# Design review: a helical minibinder for a winged helix-turn-helix regulator

The binder covered a mostly helical surface, with nonpolar side chains bordered by charged and polar ones, on a winged helix-turn-helix transcriptional regulator from Anaerolineae.

Target sequence: MTISCVEFCRALADDTRQRILQLLMDVDELSVSQIVAAFDVSQPTISHHLALLRQLDLVTSRKDGKQVYYALNRERVVACCGRLIARFDPSASRLPPEGDLLGEDTQRSHRQRRRAPDVRRNRPARERG

Starting binder, 63 residues: SDDIEILIAFISAARIMYNLIIPLIKKGDKESKKKAKKYIRFYLKLLKLIKKRIKKIEKKKKN

A model of the two together, with the target as the first chain:
Amino acid sequence: MTISCVEFCRALADDTRQRILQLLMDVDELSVSQIVAAFDVSQPTISHHLALLRQLDLVTSRKDGKQVYYALNRERVVACCGRLIARFDPSASRLPPEGDLLGEDTQRSHRQRRRAPDVRRNRPARERG
Amino acid sequence: SDDIEILIAFISAARIMYNLIIPLIKKGDKESKKKAKKYIRFYLKLLKLIKKRIKKIEKKKKN
């Protein structure tokens, strides 16, 4: 499942969510109680932030008895960082025939053909410029 | 503004990459070094994006 750059940016823009992600980087997992103990806000507030991060697949959860444990989804977080870079770094564009690889908003990535450099093409299309 | 949110995202992503790099360097085996090189490359690209975004914000402030 792919999140948009806007959703990822907004997930990272909240100080509490940044600090939750930071806590999870140093350990394999933490219970909700352990996470709450690191903050001076209510448990419902922390649970709300964790639900948002889980919905975006930036953290994973498992239930063990009455406790819920959260862990950083490291591969997802790295992938999202890579997509953020690719969105805003012109040198990361590979083959932009005309702007369809840049400026993607929250829709339509599935409607455009992906351009991959294959060895089986007749010749590359080139625009003036 | 959107520029400030984007800047914060770049800074937060750079912080994440930095914190993922350190354990890989400490582990030091061949696969960890390979991952660390990738994450360092991401980190450096995010620093460039931070610098560029700050200049963009400063340019809009002057206009």

The binder's first helix ran across target Cys9, Leu12, Gln18 and Met25, while its second lay against target Val78, Ile85 and Phe88. All structures and binding effects here were computed, and would need experiments to confirm them. Each step mutated the incumbent, meaning the best design so far. Mutated residues always belong to the binder, and the residues they touched belong to the target.

## 1. R15E+L20K+K52R

In the first helix, Arg15 hydrogen-bonded to target Gln22 and Leu20 rested against Arg74; in the second, Lys52 grazed Pro90. The variant came out far behind in the prediction, with no reliable placement on the target. Reversing the charge at position 15 or bringing lysine near target Arg74 may have been responsible.

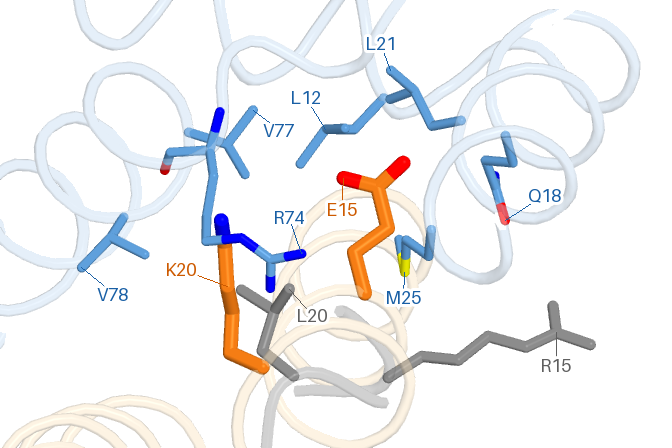
R15E+L20K overlaid on the incumbent's pose near target Gln18, Met25 and Arg74, with old side chains gray, new ones orange and target residues blue. The close-ups each come from a single predicted structure, whose polar contacts are dashed; a bond that most other predictions lack is treated as absent in the text.

## 2. L20N+F42H+L46F

Leu20 touched target Arg74, while in the second helix Phe42 covered Val78, Gly82 and Ile85, and Leu46 met Ile85. This design was expected to be a much weaker binder, and its position was uncertain. Making positions 20 and 42 more polar plausibly spoiled their packing, though no mutation was tested alone.

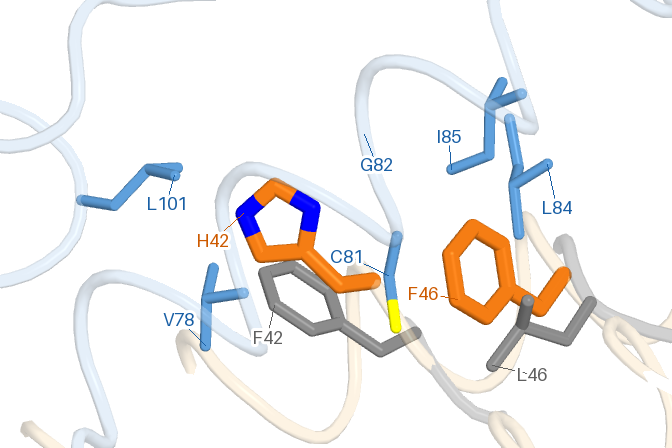
F42H+L46F beside target Val78, Cys81 and Ile85.

## 3. L46V+L49I

Both second-helix leucines leaned on target Ile85, and Leu49 also reached Phe88 and Asp89. The prediction put the pair far behind and gave no trustworthy bound structure. Valine and isoleucine are hydrophobic but branch close to the backbone, so reach, shape or helix stability probably suffered.

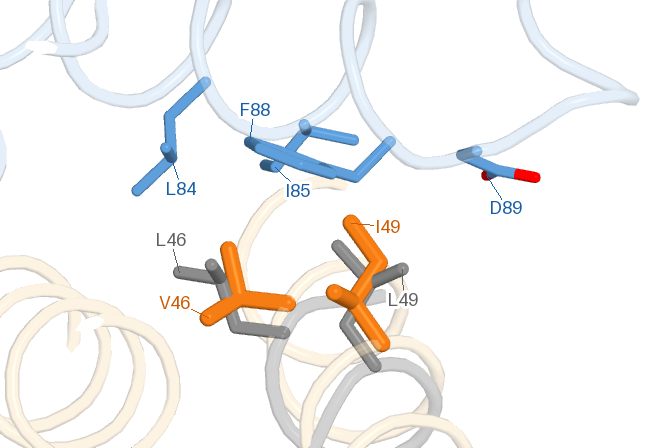
L46V+L49I overlaid on the incumbent's pose near target Ile85 and Phe88.

## 4. S12T+R15E+M17K

Along the first helix, Ser12 touched target Leu12 and hydrogen-bonded to Gln18, Arg15 bonded to Gln22, and Met17 met Cys81. A much weaker binder was predicted, without a dependable pose. Burying lysine's charge, crowding position 12 and reversing the charge at 15 were all possible causes.

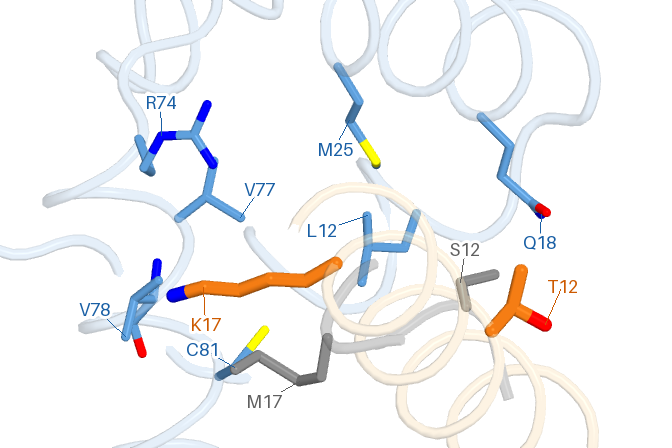
S12T+M17K overlaid on the incumbent's pose near target Leu12, Gln18 and Cys81.

## 5. A9F+A13D+R53Y

In the first helix, Ala9 sat against target Cys9 and Ala13 brushed Leu12, Cys81 and Leu84; in the second, Arg53 just reached Phe88. The variant fell far behind in the prediction and could not be placed with confidence. Phenylalanine may have been too bulky, and aspartate poorly suited to nonpolar surroundings.

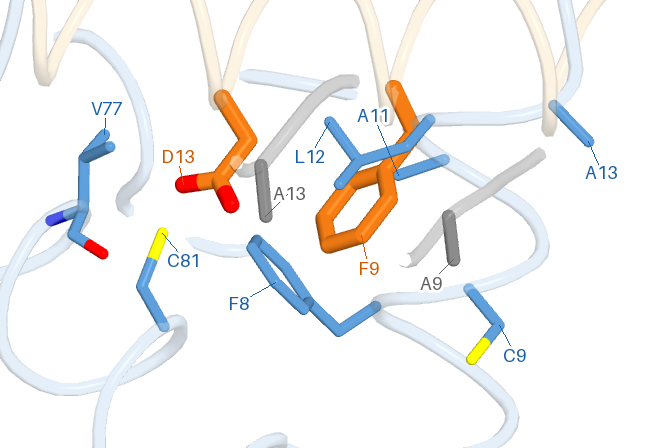
A9F+A13D overlaid on the incumbent's pose near target Cys9, Leu12 and Cys81.

## 6. K45R+L49M

Second-helix Lys45 lay against target Ile85, and Leu49 against Ile85, Phe88 and Asp89. The result was expected to be a much weaker binder, leaving the starting design as the incumbent. Both replacements kept those partners and Arg45 added target Leu95, so the contacts did not explain the loss.

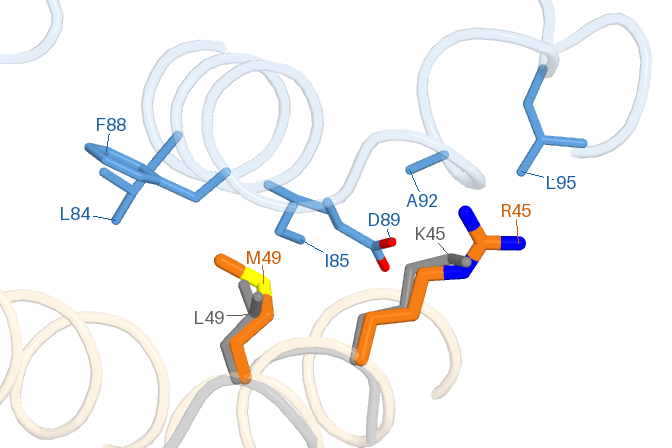
K45R+L49M near target Ile85, Phe88 and Leu95, with the old binder overlaid on the new pose.

## 7. S12G+F42Y+L46F

Ser12 engaged target Leu12 and Gln18, Phe42 covered Val78, Gly82 and Ile85, and Leu46 touched Ile85. This combination came out ahead in the prediction and became the incumbent.

Tyr42 exchanged target Val78 for Cys81, Phe46 spread over Cys81, Leu84 and Ile85, and Gly12 only skimmed Leu12 and Gln18. The rings probably filled the nonpolar patch more fully, while glycine may have let the first helix settle closer. Credit could not be divided, but L46F now looked an unlikely sole cause of the loss in step 2.

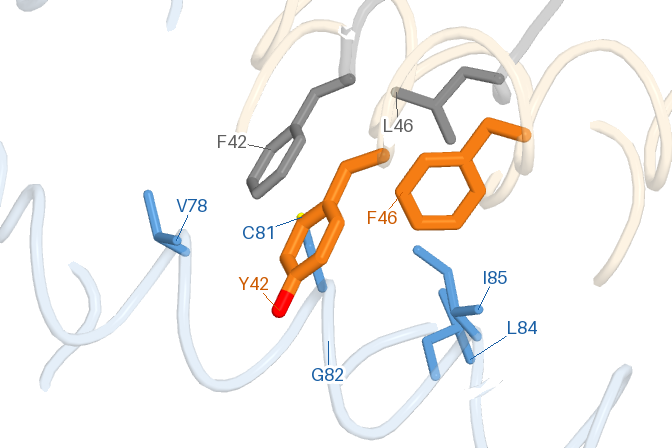
F42Y+L46F beside target Cys81, Gly82, Leu84 and Ile85.

## 8. M17F+Y42K

Met17 and Tyr42 converged on target Cys81 from different helices, with Tyr42 also covering Gly82 and Ile85. The prediction was for a weaker binder. Phe17 added target Val78, but Lys42 retained only Ile85, suggesting that losing the broad ring at 42 outweighed any gain at 17.

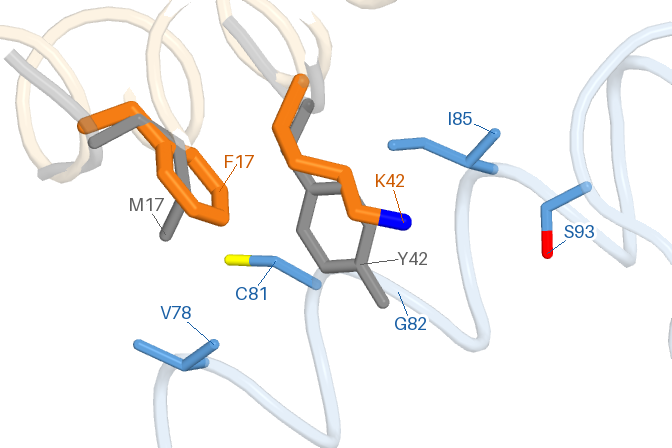
M17F+Y42K beside target Val78, Cys81 and Ile85.

## 9. I8L+A9G

Early in the first helix, Ile8 rested on target Ala13 and Ala9 on target Cys9. The variant was expected to be a stronger binder, and both mutations were carried forward. Leu8 kept the same partner, while Gly9 lightly touched target Cys9, Leu12 and Ala13. Removing a methyl group may have eased a tight fit, although the contacts offered no clear explanation.

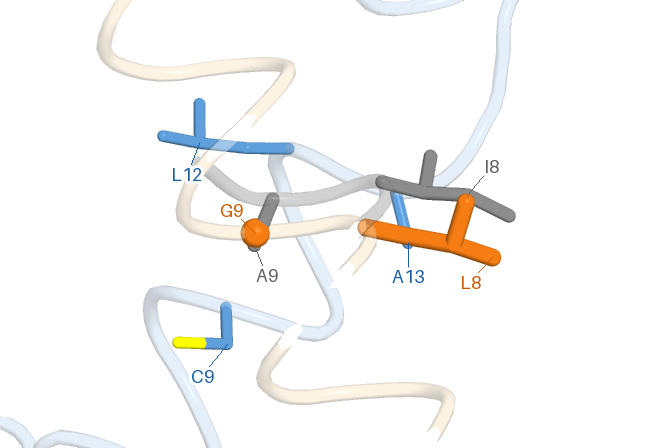
I8L+A9G beside target Cys9, Leu12 and Ala13.

## 10. I16T+I50A+K52R

First-helix Ile16 nestled among target Leu12, Met25 and Val77; in the second helix, Ile50 had no lasting partner and Lys52 grazed Pro90. The variant came out about level in the prediction, so the incumbent stayed. Thr16 traded its packing for a hydrogen bond to target Gln18, and Arg52 settled against Pro90. Gains and losses may have cancelled.

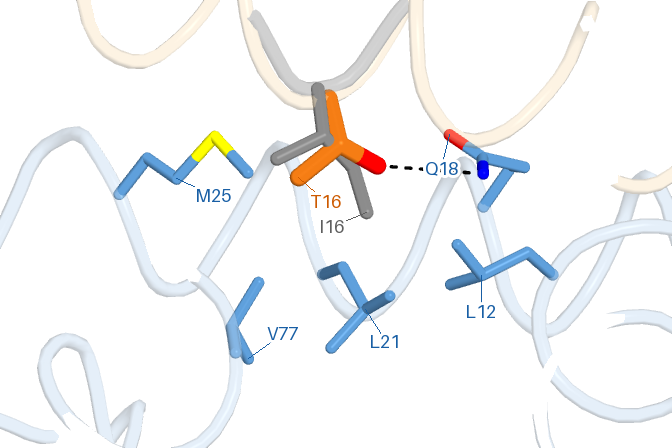
I16T among target Leu12, Gln18, Met25 and Val77.

## 11. I16T+G28D+Y43K

Ile16 occupied that same nonpolar site, whereas loop residue Gly28 and second-helix Tyr43 made no consistent target contact. Predicted binding hardly changed, and nothing was kept. Thr16 again bonded to target Gln18, while binder Leu8 lost its contact with target Ala13. The repeat suggested that a hydrogen bond could substitute for packing at position 16.

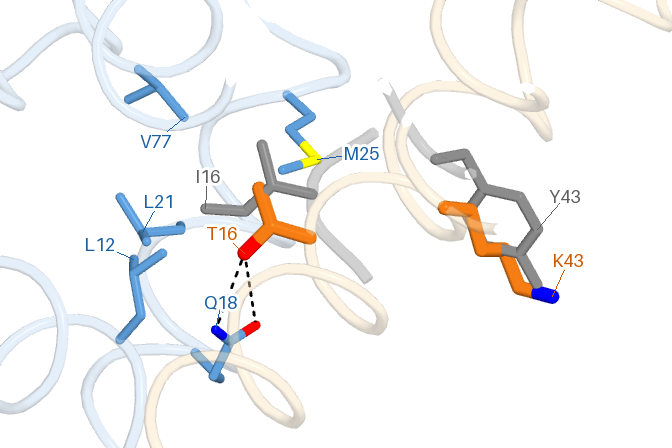
I16T+Y43K, with target Leu12, Gln18 and Met25.

## 12. D2E+K34R

Near the binder's amino terminus, Asp2 formed a salt bridge with target Arg10; second-helix Lys34 had no regular partner. The design finished roughly even with the incumbent in the prediction and was set aside. Glu2 touched target Val6 instead, so that salt bridge appeared replaceable.

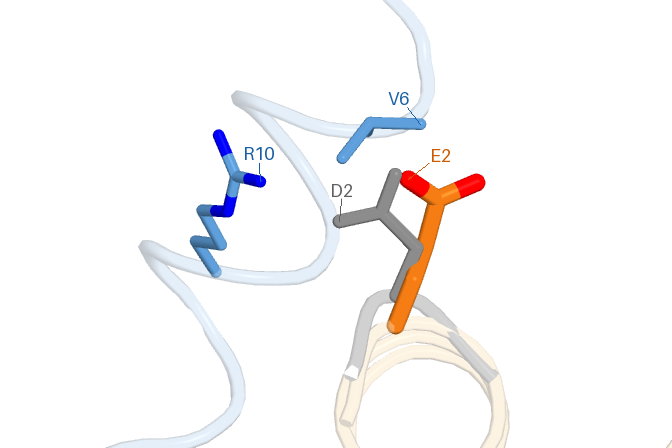
D2E beside target Val6 and Arg10.

## 13. E5P+L8M+K34R

First-helix Glu5 lay along target Arg10 and paired with its charge, Leu8 touched Ala13, and Lys34 was outside the interface. The variant was expected to bind about as well as the incumbent, which remained. Pro5 still touched Arg10 without the salt bridge, and Met8 kept target Ala13. Proline was perhaps tolerated because it sat near the helix's start.

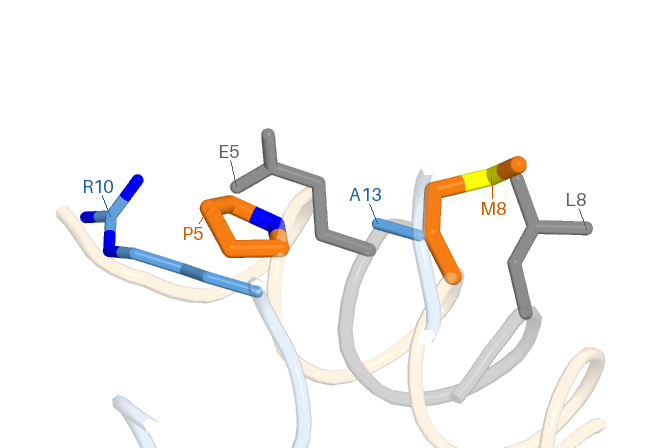
E5P+L8M beside target Arg10 and Ala13.

## 14. P23V+K52R

Pro23, late in the first helix, had no stable target contact, and Lys52 brushed Pro90. The prediction showed essentially a tie, and neither mutation was adopted. Val23 reached target Met25 and Arg52 lay against Pro90, suggesting that extra contact at these edges added little.

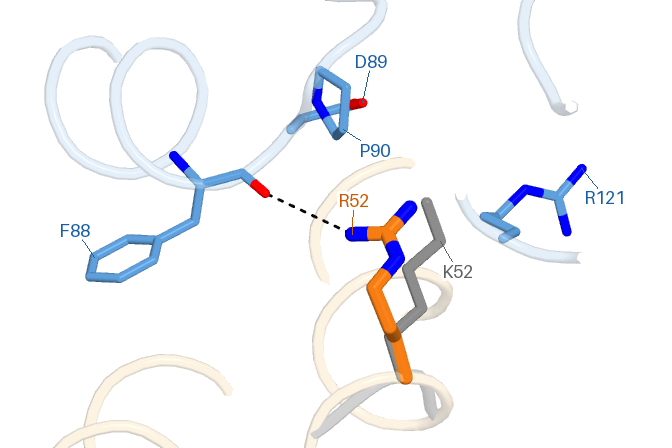
K52R near target Phe88, Asp89 and Pro90, with the old binder overlaid on the new pose.

## 15. G9L+R15S+L49R

In the incumbent, Gly9 skimmed target Cys9, Leu12 and Ala13, Arg15 formed a salt bridge with Asp15 and touched Gln18, and Leu49 met Phe88 and Asp89. The variant came out far behind in the prediction, with no credible pose. Crowding at 9, a lost charge pair at 15 and disrupted packing at 49 could each have contributed.

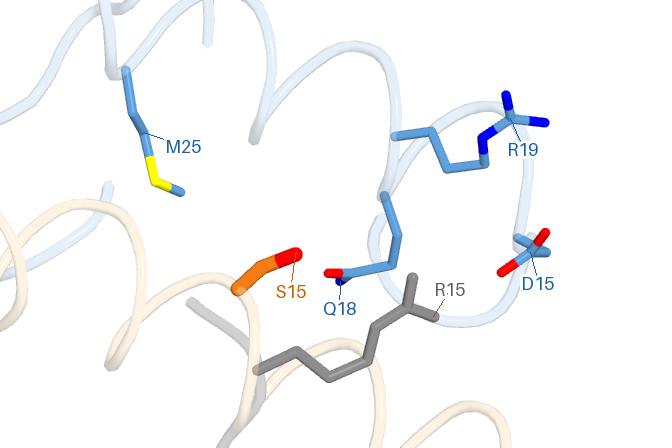
R15S overlaid on the incumbent's pose near target Asp15 and Gln18.

## 16. E5A+I40P+F46L

Glu5 paired with target Arg10, second-helix Ile40 had no persistent partner, and Phe46 spanned Cys81, Leu84 and Ile85. This design was expected to be a weaker binder. Ala5 only grazed target Cys9 and Arg10, Leu46 retained just Ile85, and binder Lys45 lost its salt bridge to target Asp89. Since step 13 had tolerated losing the charge at 5, the smaller residue at 46 or a proline within the second helix seemed likelier causes.

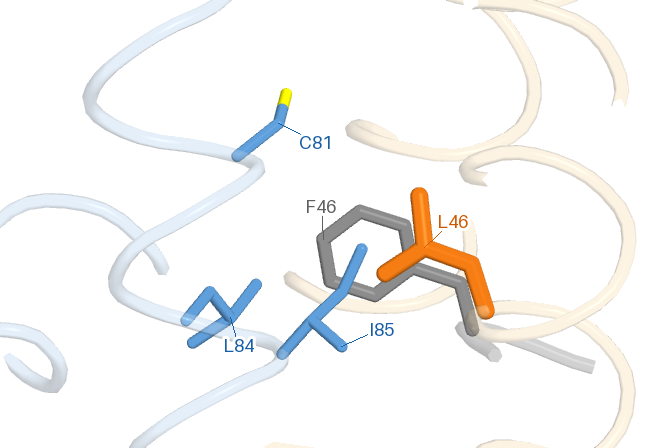
F46L beside target Cys81, Leu84 and Ile85.

## 17. E5D+N19D

In the first helix, Glu5 paired with target Arg10, and Asn19 touched Gln22 and Met25. The prediction placed the variant neither clearly ahead nor behind, and the incumbent stood. Asp5 preserved the salt bridge, while Asp19 kept Met25 but lost Gln22, apparently a minor contact.

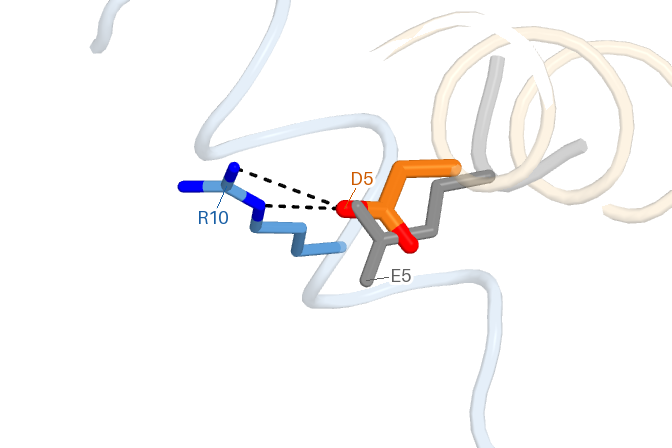
E5D beside target Arg10.

## The final design and what the target wants

The best design came from step 9 and carried I8L+A9G+S12G+F42Y+L46F. It was expected to be a much stronger binder than the start, and its interface was modelled with confidence.

Final binder: SDDIEILLGFIGAARIMYNLIIPLIKKGDKESKKKAKKYIRYYLKFLKLIKKRIKKIEKKKKN

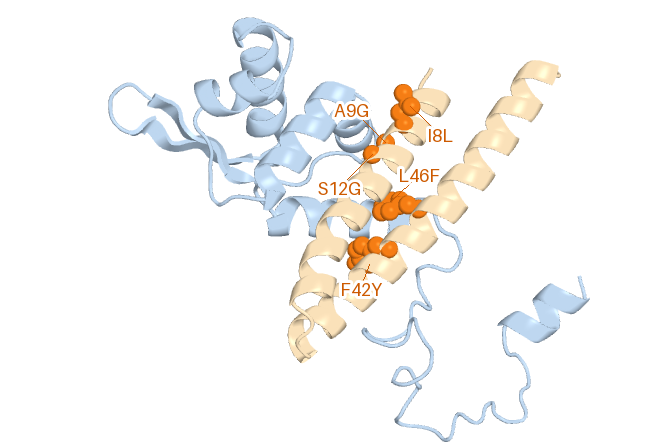
The final complex, with the target pale blue, the binder pale orange and side chains that differ from the start as orange spheres.

The predictions favored broad nonpolar coverage of target Cys81, Leu84, Ile85 and Phe88. Aromatic rings at binder positions 42 and 46 and leucine at 49 supplied it, alongside Ile6, Phe10 and Met17. On the first helix, they favored leucine at 8 and glycine at 9 and 12, with the final Gly12 backbone hydrogen-bonding to target Gln18. Position 16 accepted either isoleucine's packing or threonine's hydrogen bond, and binder Leu20 covered target Met25 and Arg74.

Around that core, binder Arg15 and Lys45 paired with target Asp15 and Asp89, respectively, and seemed worth retaining. Binder Asp2 and Glu5 paired with target Arg10, although either bridge appeared dispensable. Because mutations always came in groups, these preferences remain inferences. The predictions argued against bulk at binder position 9, charge at 13 or 17, polar replacements at 20, lysine at 42, smaller residues at 46, replacing Arg15 or Leu49, and proline within the second helix.